Fitting a nanobody to a NIPSNAP domain

A surface that mixes greasy and charged side chains poses two problems at once: a binder must cover the nonpolar parts without stranding the polar groups it pulls out of water. The NIPSNAP domain-containing protein from Sinomonas offers such a site, formed mainly by helices and neighboring strands. All structures and binding outcomes here are computed predictions, and none comes from an experiment.

The target sequence is MYRLRAVCIVQYGKFREFAGLAKRISDVCEAKGWAKPRLLVPTAGANNEAVLEFEYPDLATLEAENRSQMTDPEFMGPYRESAAYIYPQTARTEIYEDAFDIA

The starting nanobody is QVQLVESGGGLVQAGGSLRLSCAASGRTSNIYAMGWFRQAQGKEREFVATIRLNNGSTYYTNSVKGRFTISRDDATNTVYLQMNSLKPEDTAIYYCAASDFFMAVFLRYSEFYFYWGQGTQVTVSS

Backbone model:
């Protein structure tokens, strides 16, 4: 299992606007059959941090959907709009693979 | 918007070196990666090299590894491609490209680059 985390800091007072755009991105992903992200915020951690987390069964699926998203106006529209509500220098992407099964 | 201007192309003998520059201007705060693609006459545009601006990590196509180096000037939003040990098969129009999509994972794909320069010709004579 692979986990892509899109991490950023949301501008003070703009979380509702950001979350609305994150919901639009989530709805597009559902309609297109792509991985649907979860919106995470820290219970303890950096103030105003937001994380959109996507789960994928393998890197090939991640690659295919990541490429399709960039060419899809329904995805890229809300993505580009959300840039007005974050601090751009804080935006980063992290990818994790589940380690050994410890459950 | 973002504008990209390439420079440094030209004619060089095989075994020689060139340094390409790409200056980004405009709304550059949302640019997360910059890279180089090339297109030889009669061929499709192909990936050459890219650099992520947040951490400096680089990636190269196999045919240029060890010969080409991509680098950046943090102060000026300028990216360079140092091309050493040039071969006739490196002859192409070289395009600078920039990505505003910070979730882009595999930056070798041209789909991730929204902004493109006009290109600069590199000609390597035998």
């Amino acid at each position: 299992m692979y986990r892509l985390r899109a991490v950023c800091i949301v501008q003070y007072g703009k979380f509702r606007e950001f979350a609305g755009l994150a919901k639009r991105i989530s709805d597009v992903c559902e309609a297109k059959g792509w991985a649907k992200p979860r919106l995470l915020v820290p219970t303890a951690g950096a103030n105003n941090e937001a994380v959109l987390e996507f789960e994928y069964p393998d890197l090939a699926t991640l690659e295919a959907e990541n490429r399709s998203q960039m060419t899809d106006p329904e995805f890229m529209g809300p993505y580009r709009e959300s840039a007005a509500y974050i601090y751009p220098q804080t935006a980063r992407t992290e990818i994790y693979e589940d380690a050994f099964d410890i459950a | 918007q973002v504008q990209l201007v390439e420079s440094g192309g030209g004619l060089v003998q095989a075994g020689g070196s060139l340094r390409l520059s790409c200056a980004a201007s405009g709304r550059t705060s949302n640019i997360y990666a910059m890279g180089w693609f090339r297109q030889a006459q009669g061929k499709e545009r192909e990936f050459v090299a890219t650099i992520r601006l947040n951490n400096g990590s680089t990636y190269y196509t196999n045919s240029v590894k060890g010969r080409f180096t991509i680098s950046r000037d943090d102060a000026t939003n300028t990216v360079y491609l140092q091309m050493n040990s040039l071969k006739p098969e490196d002859t192409a129009i070289y395009y600078c490209a920039a990505s505003d999509f910070f979730m882009a994972v595999f930056l070798r794909y041209s789909e991730f680059y929204f902004y493109w320069g006009q290109g600069t010709q590199v000609t390597v004579s035998s």

Residues are numbered sequentially along each chain, not by an antibody scheme. The binder touches the target through its CDR1 and CDR3 loops. Each mutant is compared with the parent sequence, the best design up to that point.

Y32L with A104S is predicted to weaken binding greatly. In the parent, CDR1 residue Y32 hydrogen-bonds to the backbone of target P88 and rests on P88 and A91, while A104 in CDR3 only grazes target N66. Leucine cannot make that hydrogen bond, a plausible cost, though the mutant has no reliable pose to confirm it.

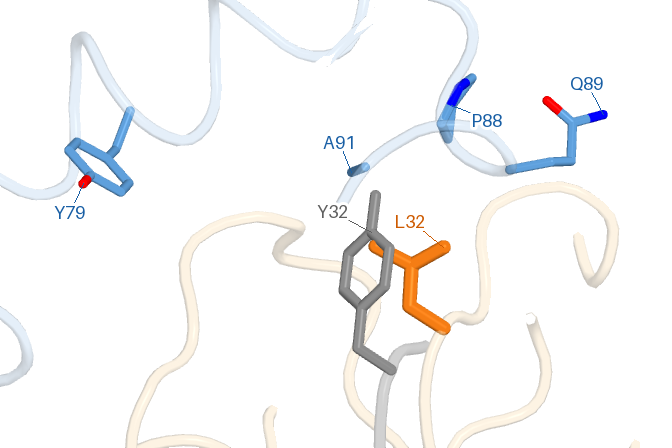
Y32L near target Y79, P88 and A91, with the old side chain gray, the new one orange and target residues blue. The close-ups each come from a single predicted structure, whose polar contacts are dashed; the text goes by what most predictions agree on, which may be fewer bonds.

The CDR3 mutant F102M, V105N is far less likely to bind, by the model, and its placement is uncertain. F102 lies against target A6, Y79, A91 and R92, and V105 against target L62, N66 and I95. Methionine gives up a flat ring and asparagine brings an amide to largely greasy neighbors, so either could be responsible.

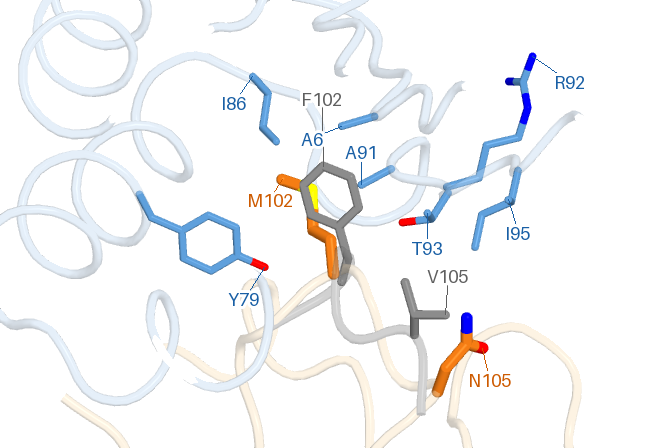
F102M and V105N with target A6, Y79, A91 and I95.

Together, F106R and F112A are predicted to strengthen binding, and both enter the parent sequence. F106 touches target L62 and E63, whereas arginine forms a salt bridge with E63 as binder R108 loses its own. Alanine keeps F112's contact with target M70 but leaves N66 and R67, and binder F114 gains target M76. A cation may suit the acidic E63 better than a ring does, but the two changes cannot be separated.

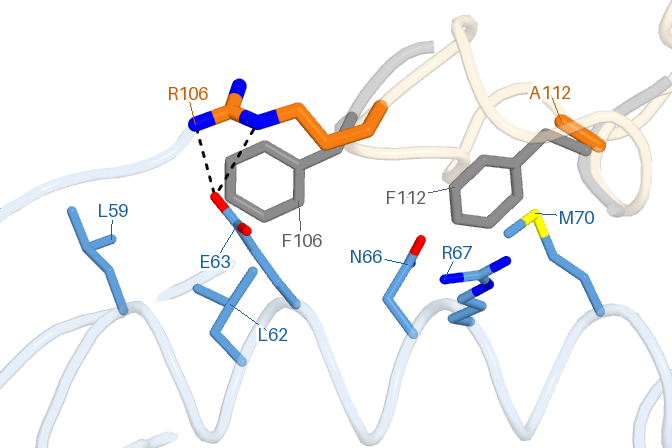
F106R and F112A beside target L62, E63, R67 and M70.

For R108G with E111I, the model predicts much weaker binding and finds no dependable pose. R108 now has no steady contact, but E111 pairs with target R67 and touches T71. Isoleucine cannot form that salt bridge, and glycine may also loosen CDR3.

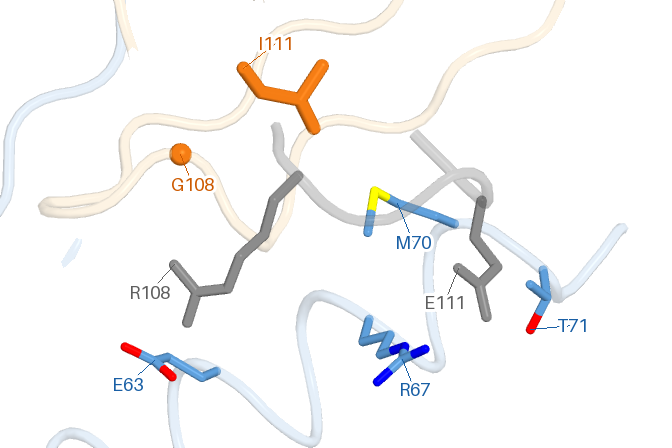
E111I and R108G laid onto the earlier pose, near target E63, R67 and T71.

Y32R with F102Y makes binding much less likely, by the model, leaving no trustworthy complex. Arginine replaces the ring on target A91 with a flexible cation, and tyrosine adds a hydroxyl near target A6 and Y79. Either may fit these mostly nonpolar surroundings poorly.

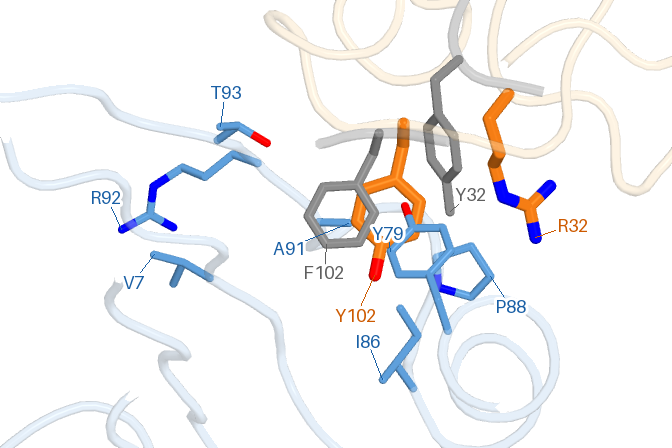
F102Y and Y32R among target Y79, P88, A91 and R92.

Combining D100E and F101D is predicted to weaken binding sharply, and the pose becomes uncertain. In CDR3, D100 forms a salt bridge with target R80 and a backbone hydrogen bond to Y79, while F101 nestles among target M70, F75, M76 and Y79. Glutamate keeps the charge at a longer reach, but a carboxylate in F101's hydrophobic niche is probably costly.

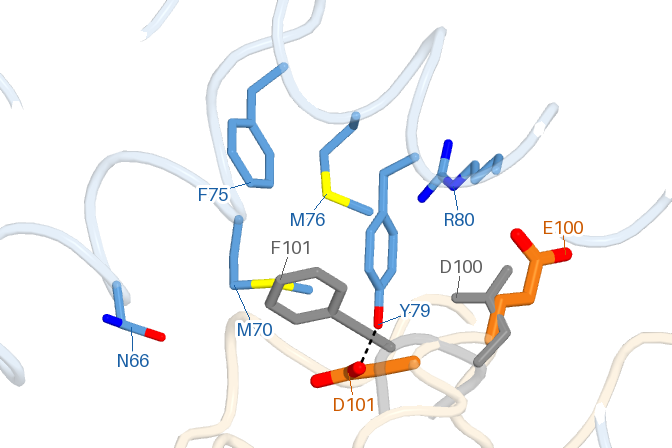
F101D and D100E with target M70, F75, M76 and R80.

The F102W, F114Y mutant is much less likely to bind, by the model. Tryptophan retains phenylalanine's contacts, including backbone hydrogen bonds to target Y79 and T93. At CDR3 position 114, tyrosine keeps target R80 but loses M70 and M76. Binder M103 gains target Y79, and binder N30 loses target P88. These modest shifts do not readily explain so large a drop.

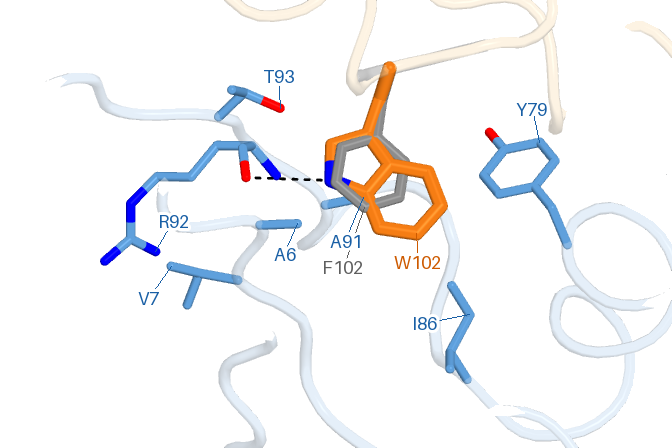
F102W near target A6, Y79, A91 and T93.

N55D with R106K raises the likelihood of binding, by the model, and becomes the parent sequence. Position 55 in CDR2 has no steady target contact before or after. Lysine stays against target E63, without arginine's salt bridge in this structure, and binder F114 loses target M76. The contacts leave the gain unexplained.

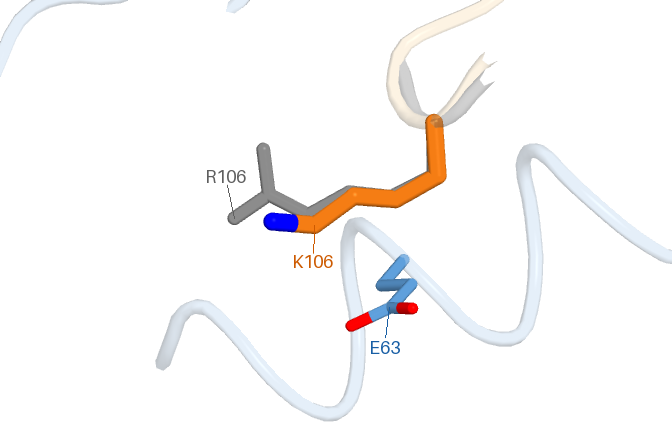
R106K beside target E63.

Much weaker binding is predicted for F101V with F114E, which cannot be placed with confidence. Valine is hydrophobic but probably too short to fill the space among target M70, F75, M76 and Y79. Glutamate could in principle pair with target R80, which F114 touches, but any such benefit fails to offset the loss.

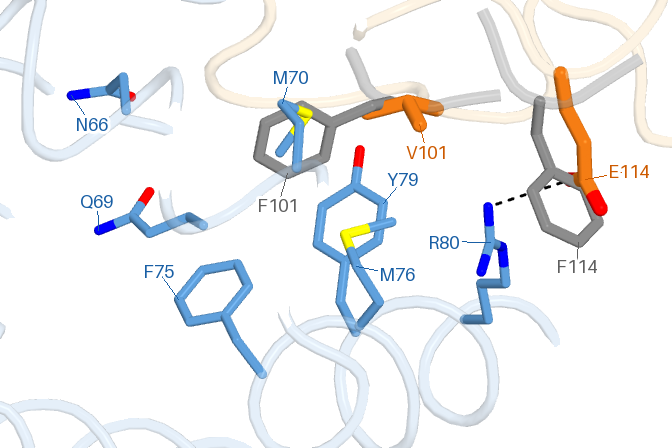
F101V and F114E with target M70, F75, Y79 and R80.

D100S with F114L is also predicted to weaken binding greatly, with no settled pose. Both parent residues meet target R80. Serine removes the countercharge and leucine removes the ring, which may leave that arginine poorly partnered.

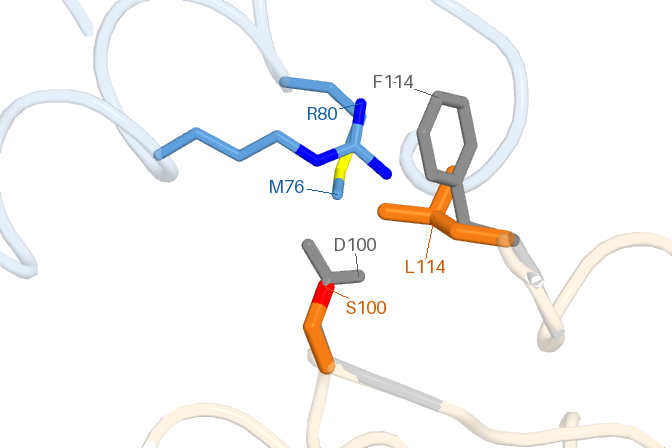
D100S and F114L laid onto the earlier pose, near target M76 and R80.

By the model, D100Q with M103F is far less likely to bind and has no clear position on the target. Glutamine cannot keep the salt bridge to target R80. M103 in CDR3 reaches target A6, F54 and Y79 while its backbone bonds to N66, and a rigid ring may not fit where methionine can bend.

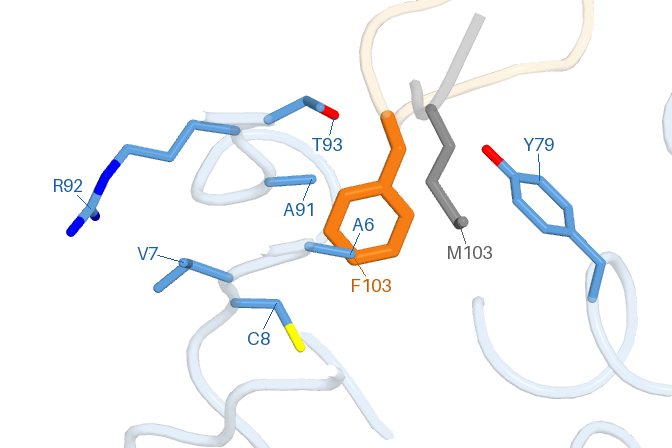
M103F among target A6, Y79, A91 and T93.

S29A with F101W is predicted to weaken binding, though less severely. Alanine in CDR1 rests on target P88, which serine only brushes. Tryptophan keeps target M70, F75, M76 and Y79, and binder Y109 gains M70. The contacts show no obvious cause, a reminder that touching more of the target need not mean fitting it better.

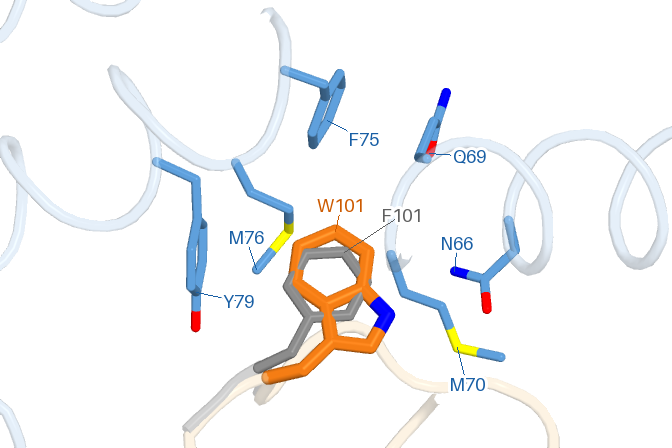
F101W against target M70, F75, M76 and Y79.

With F102K and A112Y, predicted binding weakens steeply and no pose is convincing. Lysine substitutes a cation for the ring lying on target A6, Y79, A91 and R92, which probably suits neither the nonpolar groups nor the arginine. Tyrosine adds bulk where A112 touches target M70.

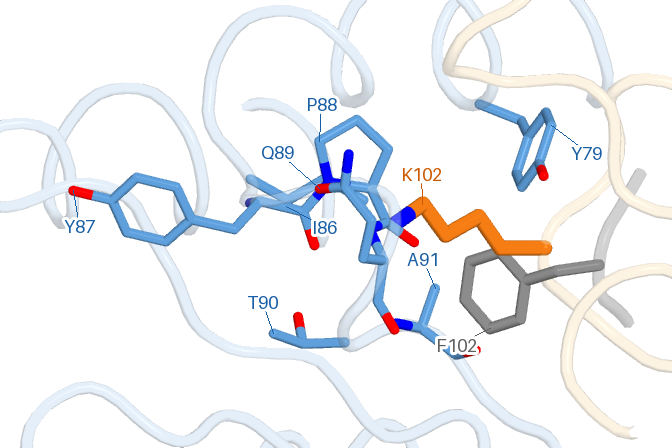
F102K laid onto the earlier pose, near target Y79, I86, P88 and A91.

Y32W with F102L leaves the nanobody far less likely to bind, by the model. Tryptophan still covers target P88 and A91 but loses the hydrogen bond to the P88 backbone. Leucine keeps target A91, R92 and the backbone bonds to Y79 and T93, yet no longer packs against A6 or Y79. Binder M103 gains target L4. Both changes preserve hydrophobic character, suggesting that exact shape or the tyrosine hydroxyl matters.

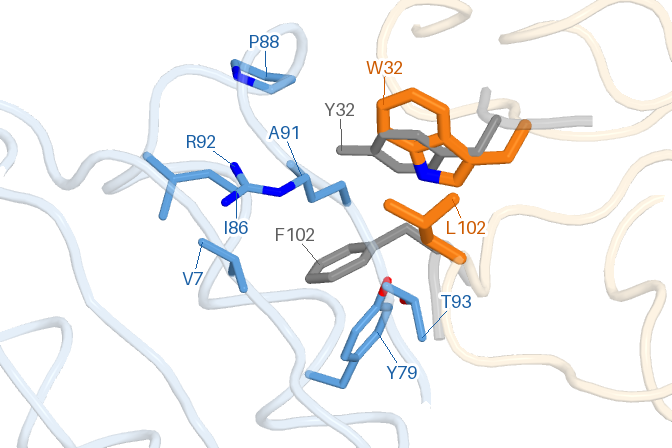
F102L and Y32W with target Y79, P88, A91 and R92.

A large weakening of binding is predicted for D100N with A112F, whose pose is unreliable. Asparagine resembles aspartate in shape but lacks the charge that pairs with target R80. Since A112F merely restores the starting residue beside target M70, suspicion falls mainly on the lost salt bridge.

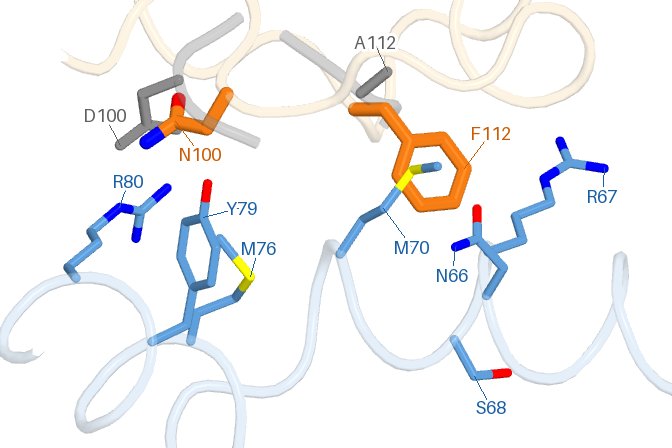
D100N and A112F laid onto the earlier pose, near target R67, M70 and R80.

N30Y with F114R is predicted to strengthen binding, and the parent sequence takes both. In CDR1, N30 touches only target P88, while tyrosine spans P88 and A83. R114 still lies against target R80, now placing like charges close together. Broader nonpolar contact at position 30 may outweigh that repulsion, but neither change is tested alone.

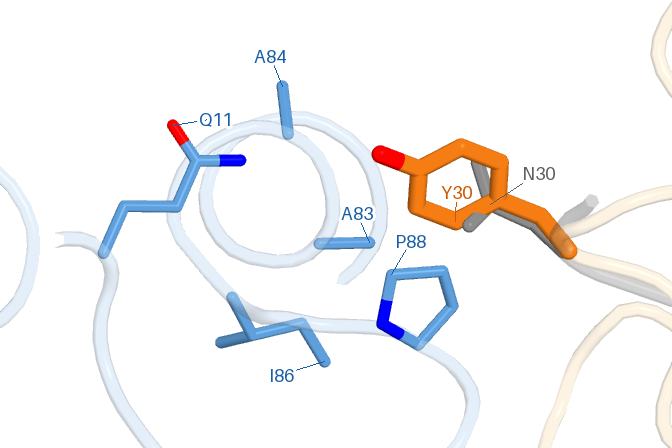
N30Y beside target A83, A84 and P88.

The Y32M, Y109A mutant is much less likely to bind, by the model, and yields no credible pose. Methionine cannot reproduce the hydrogen bond to target P88, and alanine removes the CDR3 ring resting on target R67. Either loss could matter.

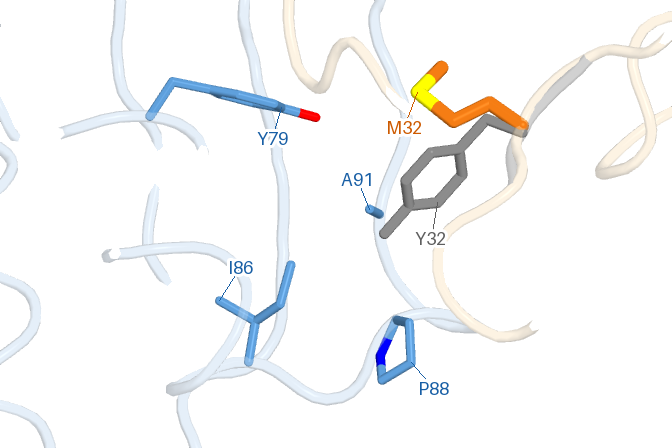
Y32M laid onto the earlier pose, near target Y79, P88 and A91.

Pairing V105H with R114E is predicted to weaken binding greatly, again without a reliable structure. Histidine is larger and more polar than the valine tucked against target L62, N66 and I95, and may not fit. Glutamate removes the like-charge pairing with target R80, but that does not rescue the mutant.

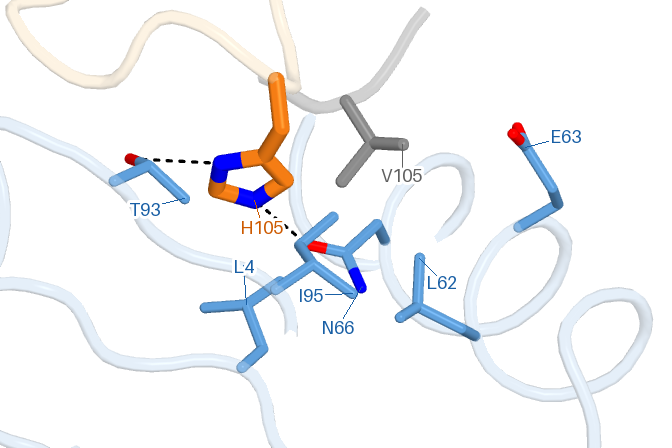
V105H among target L62, N66, T93 and I95.

The best design carries N30Y, N55D, R106K (reached through F106R), F112A and F114R. By the model, it is far more likely to bind than the starting nanobody, and its interface is confidently predicted.

Its sequence is QVQLVESGGGLVQAGGSLRLSCAASGRTSYIYAMGWFRQAQGKEREFVATIRLNDGSTYYTNSVKGRFTISRDDATNTVYLQMNSLKPEDTAIYYCAASDFFMAVKLRYSEAYRYWGQGTQVTVSS

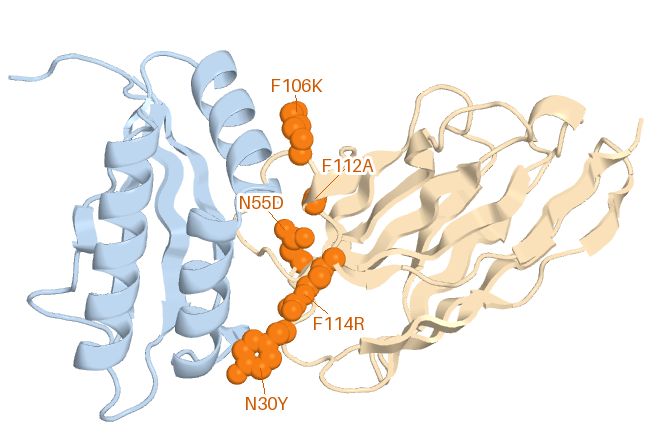
The whole final complex, with the target pale blue, the binder pale orange and side chains that differ from the start as orange spheres.

For this target, the predictions favor a closely fitted hydrophobic center in CDR3: phenylalanine at 101 against target M70, F75, M76 and Y79, phenylalanine at 102 against target A6, Y79, A91 and R92, flexible methionine at 103, and compact valine at 105. Backbone hydrogen bonds join this stretch to target N66, Y79 and T93. In CDR1, they favor tyrosines at 30 and 32 around target P88, with the latter bonding to its backbone.

Around that center, the favored charges are binder D100 opposite target R80, E111 opposite target R67, and a cation at 106 opposite target E63, where lysine forms a salt bridge in the final structure. Y109 also rests on target R67, while alanine suffices at 112 and arginine is tolerated at 114. Because the changes come in pairs, these individual preferences remain inferences. The predictions argue against polar or charged groups in the hydrophobic center, resizing its side chains, or replacing Y32 or D100, even with close chemical relatives.